Biochemist: The target is the putative HTH-type transcriptional regulator YybR, from Pseudomonadota: MTKPTQKRGTGCPVTFALDSFGDRWSLIIIRDIMVHGKKTYTAFLESDESIATNILINRLKQLETDGIVKKTRDPENRRSYTYTLTSKGRDLAPVLMEMIRWSGKYDTRPEAMKDAANAITQDPEDFERRLRETAP

The starting minibinder is: QSLADMSDSERFERLFSALVERLAEFGFTKDEVANWIADNAGGDLDKLAAAIKAEFENEGAEYHYALSMILGDVDDFDDPDAVIEALEQ

Every structure and binding verdict here comes from computation rather than experiment.

Is the binder swap set E32L/I37V/Y63V bad news for binding?

Structural biologist: Yes, predicted binding suffers badly, so the start remains the incumbent. Binder Glu32 hydrogen-bonds to target Asn77 and rests against Arg79, while binder Ile37 and Tyr63 only graze the target. The variant cannot be placed reliably. Leucine cannot make that hydrogen bond, but any of the swaps could be responsible.

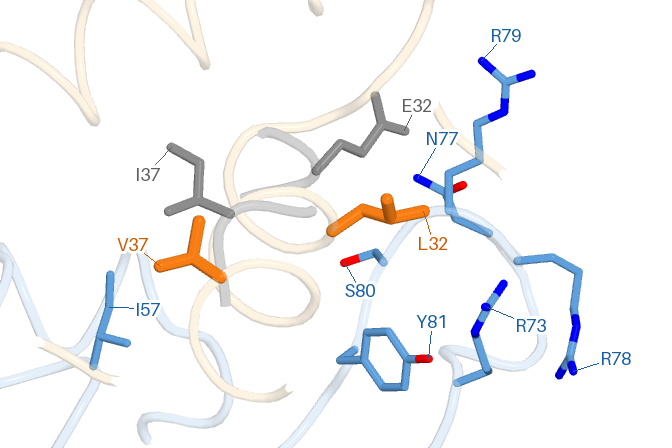
E32L/I37V near target Ile57, Asn77 and Arg79, with old side chains gray, new ones orange and target residues blue. Here and below, any dashes link polar atoms that lie close in one sampled model; the text goes by what most predictions agree on, which may be fewer bonds.

Biochemist: How does K30Y/E32D affect affinity?

Structural biologist: Predicted affinity falls sharply, and the incumbent stays. Both positions lie in the binder's second helix, where Lys30 meets target Thr42 and Glu32 reaches target Asn77 and Arg79. No trustworthy complex emerges, so this step cannot separate the added ring from the shortened acid.

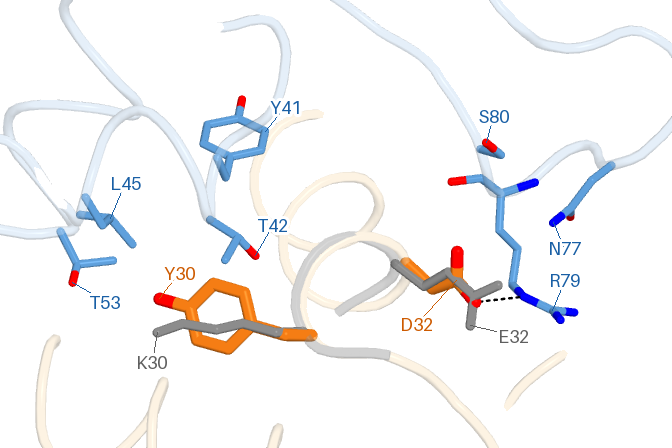
K30Y/E32D near target Thr42, Asn77 and Arg79.

Biochemist: Give me a call on N35D: keep, cut, or indifferent?

Structural biologist: Keep; modelled binding improves, giving a new incumbent. Like the asparagine, binder Asp35 in helix two lies against target Tyr41 and Tyr81. It trades a hydrogen bond to the target's Arg79 backbone for bonds to the Tyr81 backbone and Tyr83. A carboxylate is a strong acceptor, which probably suits this site, although binder Asp31 loses its packing against target Thr42.

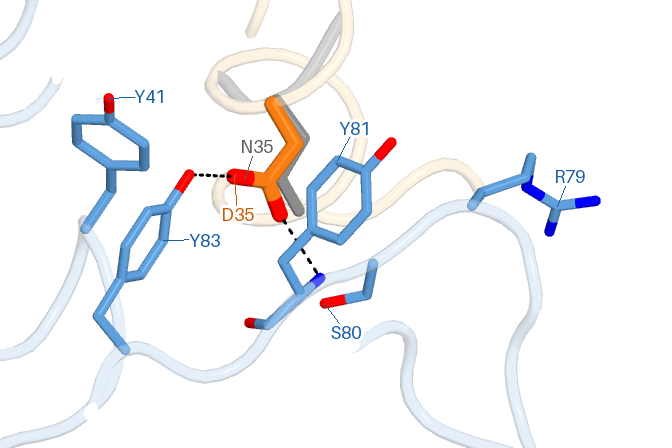
N35D among target Tyr41, Arg79, Tyr81 and Tyr83.

Biochemist: Does the E62D variant bind more tightly than the incumbent?

Structural biologist: No, less tightly by prediction, so it is set aside. In a binder loop, Glu62 lies along target Arg79 and forms a salt bridge with it. The shorter aspartate pairs with target Arg78 instead, which apparently fails to repay the loss.

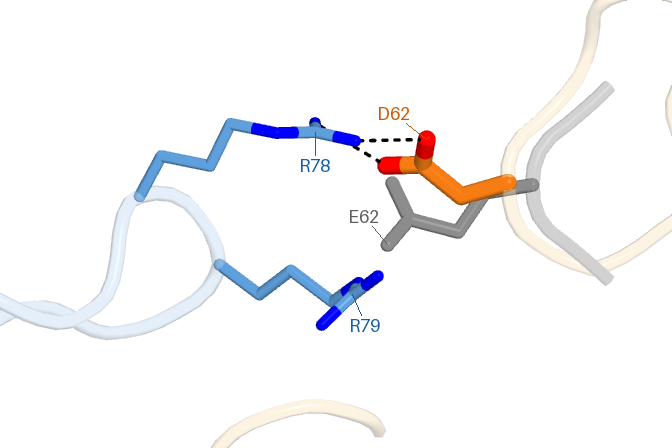
E62D beside target Arg78 and Arg79.

Biochemist: Frankly, is A38L/G42D/E62D bad news?

Structural biologist: No, good news: computed binding rises, and this becomes the incumbent. In helix two, binder Ala38 touched target Tyr41, whereas Leu38 reaches target Leu60, Lys61, Lys71 and Tyr83, keeping the backbone hydrogen bond to Lys61. Binder loop residue 42 still only skims the surface, and Asp62 pairs with target Arg78 while now retaining contact with Arg79. Leucine's larger nonpolar surface is a plausible cause, but it is not tested alone.

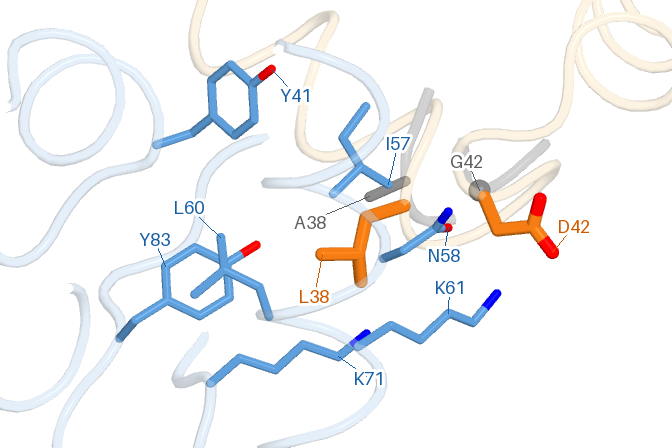
A38L/G42D near target Leu60, Lys61, Lys71 and Tyr83.

Biochemist: Evaluate the effect of A34W on affinity.

Structural biologist: Expected affinity drops steeply, and the swap is discarded. Binder Ala34, in helix two, sits against target Tyr41. With tryptophan there is no dependable bound arrangement, probably because an indole needs far more room than a methyl group.

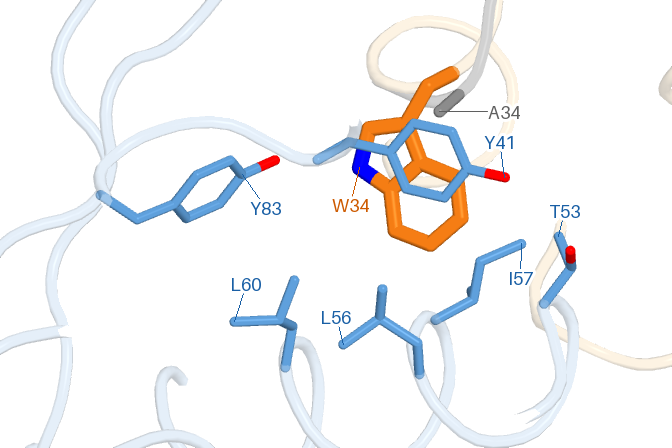
A34W near target Tyr41, Ile57 and Leu60.

Biochemist: Keep, cut, or indifferent on E13N/E32K?

Structural biologist: Cut; predicted binding is far worse, with no convincing complex. Binder Glu13, in helix one, hydrogen-bonds to target Thr53, and binder Glu32 now has a salt bridge to target Arg79. Asparagine may fall short of the threonine, and lysine may repel the arginine; either could contribute.

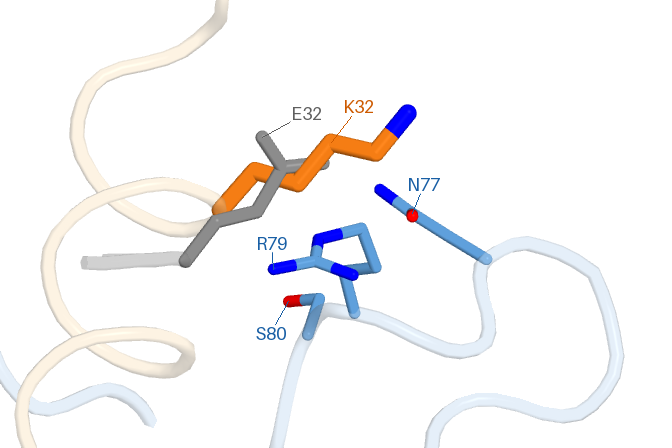
E32K beside target Asn77, Arg79 and Ser80.

Biochemist: Does D31L give a tighter grip than the incumbent has?

Structural biologist: No, a much looser one in the predictions, so Asp31 stays. This binder residue in helix two hydrogen-bonds to the backbone of target Tyr41 and Thr42, and to the Thr42 side chain. Leucine's side chain can do none of that, which likely explains why the variant finds no settled position.

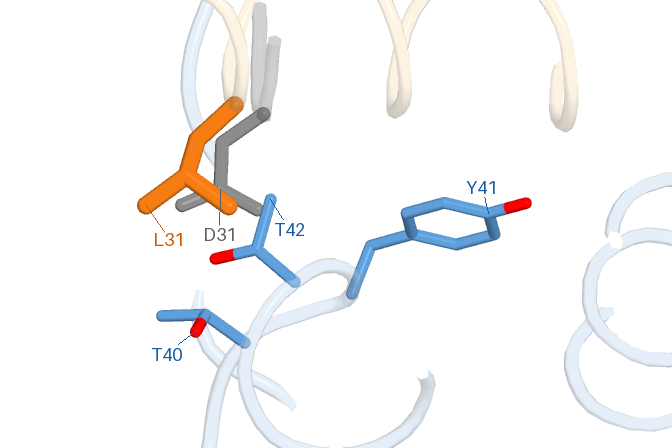
D31L laid onto the earlier design's pose, near target Thr40, Tyr41 and Thr42.

Biochemist: Is F16R/D62F bad news for binding?

Structural biologist: Yes, modelled binding suffers greatly, and both swaps go. Binder Phe16, in helix one, covers target Tyr41 and Thr53, while binder Asp62 pairs with target Arg78. The swaps put charge into a packing site and remove it from a salt bridge. Without a reliable structure, blame remains unassigned.

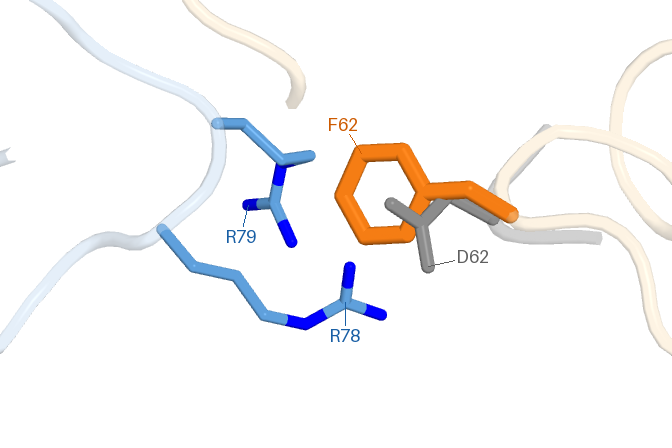
D62F laid onto the earlier design's pose, near target Arg78 and Arg79.

Biochemist: What does F28G do to affinity?

Structural biologist: Computed affinity decreases heavily, so the incumbent holds. Phe28, in a binder loop, leans on target Arg79, and aromatic rings make good partners for arginine. Glycine removes the ring and may also loosen the loop; the variant's placement becomes uncertain.

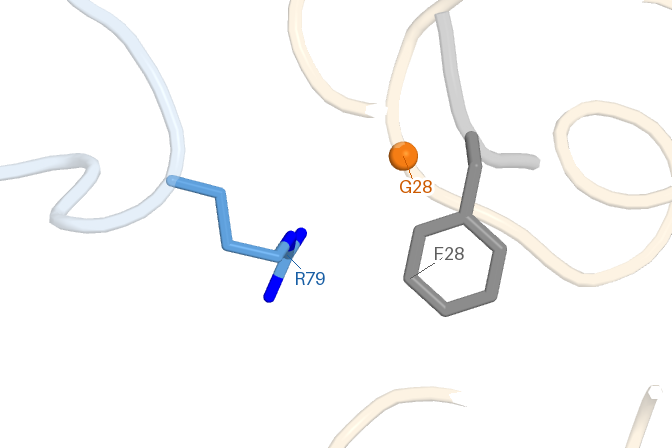
F28G laid onto the earlier design's pose, beside target Arg79.

Biochemist: Your call on F16H/D31H?

Structural biologist: Cut; predicted binding worsens severely, and no credible complex forms. Histidine is more polar than binder Phe16, which contacts target Tyr41 and Thr53. It is also a poor mimic of binder Asp31, whose compact carboxylate holds the target backbone at Tyr41 and Thr42. Both mismatches may matter.

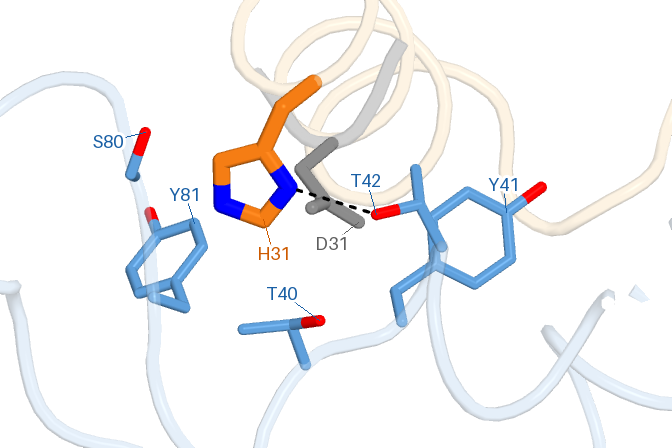
D31H near target Thr40, Tyr41 and Thr42.

Biochemist: Does F28K/Y63R bind more tightly than the incumbent?

Structural biologist: No, it is expected to bind less tightly and is dropped. Binder Lys28 places a positive charge near target Arg79, where the ring used to lie. In helix four, binder Arg63 makes no lasting contact, whereas tyrosine brushed that same arginine. Binder Asp62 also loses its bridge to target Arg78. Repulsion is a reasonable suspect, though the swaps come together.

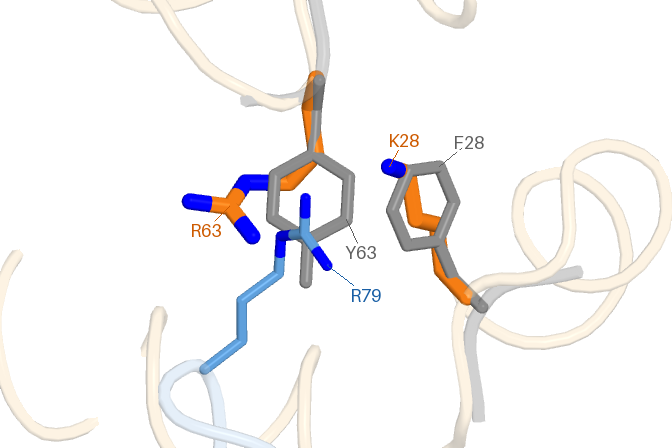
F28K/Y63R around target Arg79.

Biochemist: Plainly, is D62K bad news?

Structural biologist: Yes, predicted binding suffers, and Asp62 stays. The binder's lysine gives up the salt bridge to target Arg78 and hardly reaches Arg79, which also loses its packing with binder Phe28. This arginine-bearing target loop seems to disfavor more positive charge.

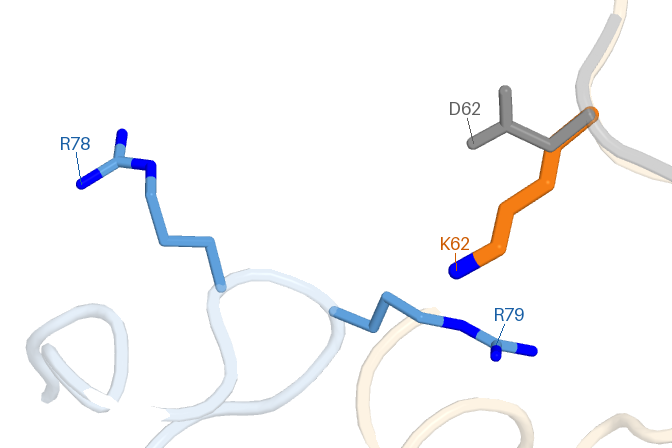
D62K beside target Arg78 and Arg79.

Biochemist: Evaluate S9E/K47S for affinity.

Structural biologist: Modelled affinity increases, making this the incumbent. In helix one, binder Ser9 hydrogen-bonded to target Asn54; Glu9 rests against target Ala52 instead. Binder position 47, in helix three, has no persistent target contact either way. Elsewhere, binder Asp42 gains a salt bridge to target Lys61 and binder Phe16 reaches target Ile57, while binder Leu38 leaves target Lys71 and Tyr83. The benefit may be indirect, and neither swap can claim it alone.

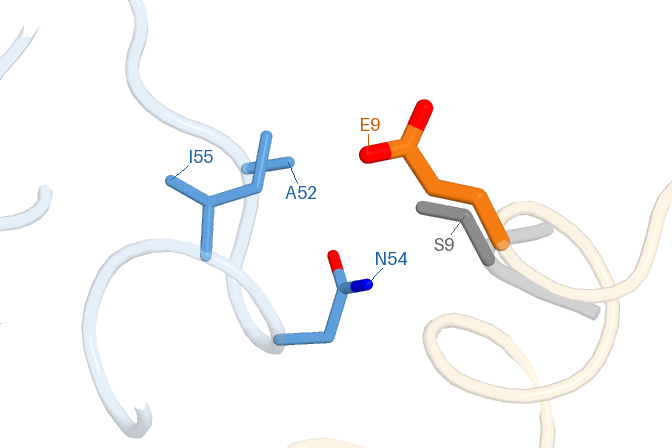
S9E near target Ala52, Asn54 and Ile55.

Biochemist: Keep, cut, or indifferent on F12I/E13K/D39Q?

Structural biologist: Cut; computed binding is much worse. In the incumbent, binder Phe12 spans target Thr53, Asn54 and Ile57, and binder Glu13 bonds to that threonine. In helix two, binder Asp39 pairs with target Lys71 and hydrogen-bonds to Tyr81. A ring and two acids vanish together, leaving no dependable structure to show which matters most.

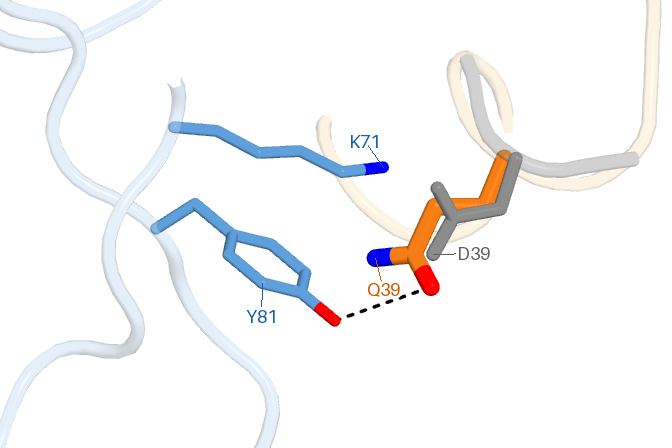
D39Q beside target Lys71 and Tyr81.

Biochemist: Does E32D alone bind more tightly than the incumbent?

Structural biologist: No, about as tightly by prediction, so Glu32 is retained. Binder Asp32 preserves the hydrogen bond to target Asn77 and the salt bridge to Arg79, suggesting that either acid serves. That casts suspicion on K30Y in the second step, although the surrounding sequence has since changed.

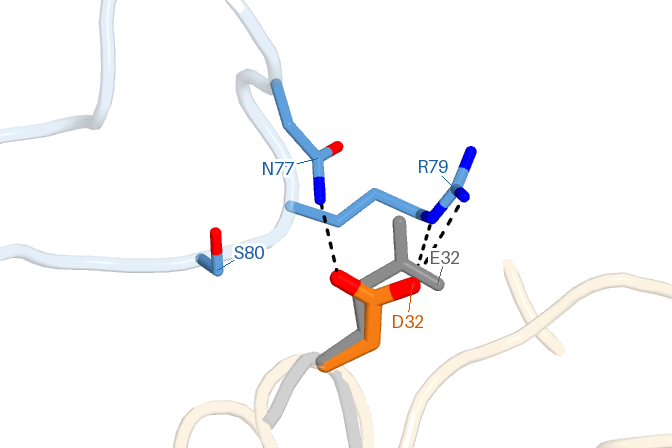
E32D beside target Asn77, Arg79 and Ser80.

Biochemist: Is E9K bad news for binding?

Structural biologist: Yes, expected binding weakens, and Glu9 stays. Binder Lys9 only grazes target Ala52 and Asn54, and binder Asp35 loses its packing against target Tyr83. Looser contact may be the cause; no direct charge pairing explains the preference for glutamate.

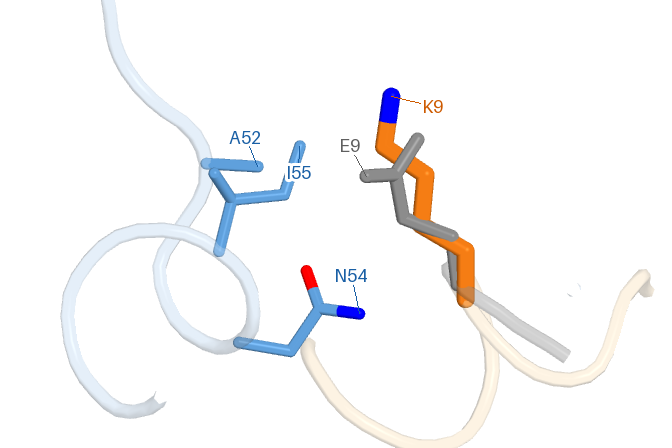
E9K near target Ala52, Asn54 and Ile55.

Biochemist: How does G43N affect affinity?

Structural biologist: Predicted affinity decreases sharply, so the swap is rejected. Gly43, in a binder loop, hydrogen-bonds through its backbone to target Asn58. Asparagine replaces that bond with packing against target Asn54 and Asn58. Although binder Leu38 regains some contacts, it and Phe16 come away from target Ile57, and binder Phe12 from target Thr53. The added side chain seems to nudge the interface out of place.

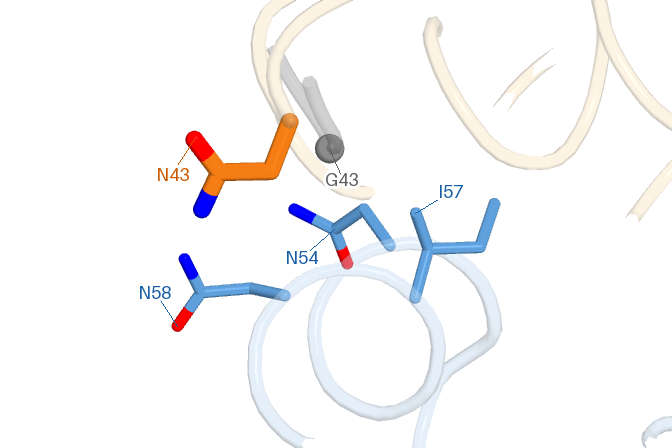
G43N near target Asn54, Ile57 and Asn58.

Biochemist: Which design comes out best overall?

Structural biologist: The incumbent carrying S9E/N35D/A38L/G42D/K47S/E62D, which is predicted to bind far better than the start and has a confidently modelled interface. Its sequence is: QSLADMSDEERFERLFSALVERLAEFGFTKDEVADWILDNADGDLDSLAAAIKAEFENEGADYHYALSMILGDVDDFDDPDAVIEALEQ

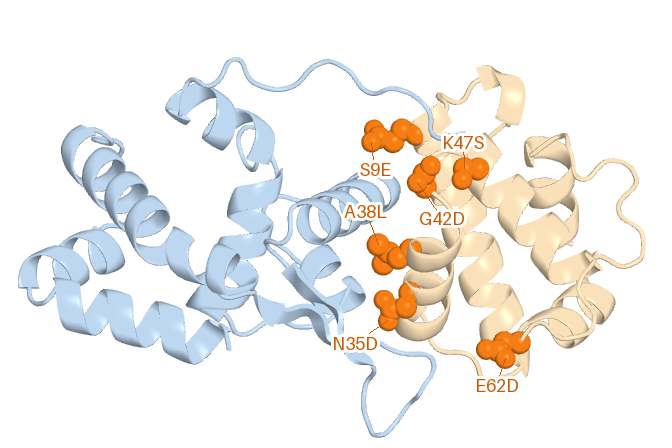
The final complex, with the target pale blue, the binder pale orange and side chains that differ from the start as orange spheres.

Biochemist: So what does this target want from a binder?

Structural biologist: The predictions favor an acidic face with well-fitted nonpolar groups. Binder helix two carries much of it: Asp31 for the target backbone at Tyr41 and Thr42, either acid at 32 for target Asn77 and Arg79, and Asp35 for target Tyr81 and Tyr83. Binder Asp39, Asp42 and Asp62 pair with target Lys71, Lys61 and Arg78, respectively, though glutamate does better at 62 in the direct comparison.

For packing, they favor binder Phe12 and Phe16 over target Thr53 and Ile57, binder Phe28 against target Arg79, and binder Leu38 near target Leu60. Evidence for binder positions 12, 16, 38, 39 and 42 comes only from contacts and combined swaps. At binder position 9, glutamate beats lysine.

The predictions argue against adding bulk at binder Ala34 or Gly43, removing the Phe28 ring, making Asp31 nonpolar, or bringing positive charge near the target's Arg78 and Arg79.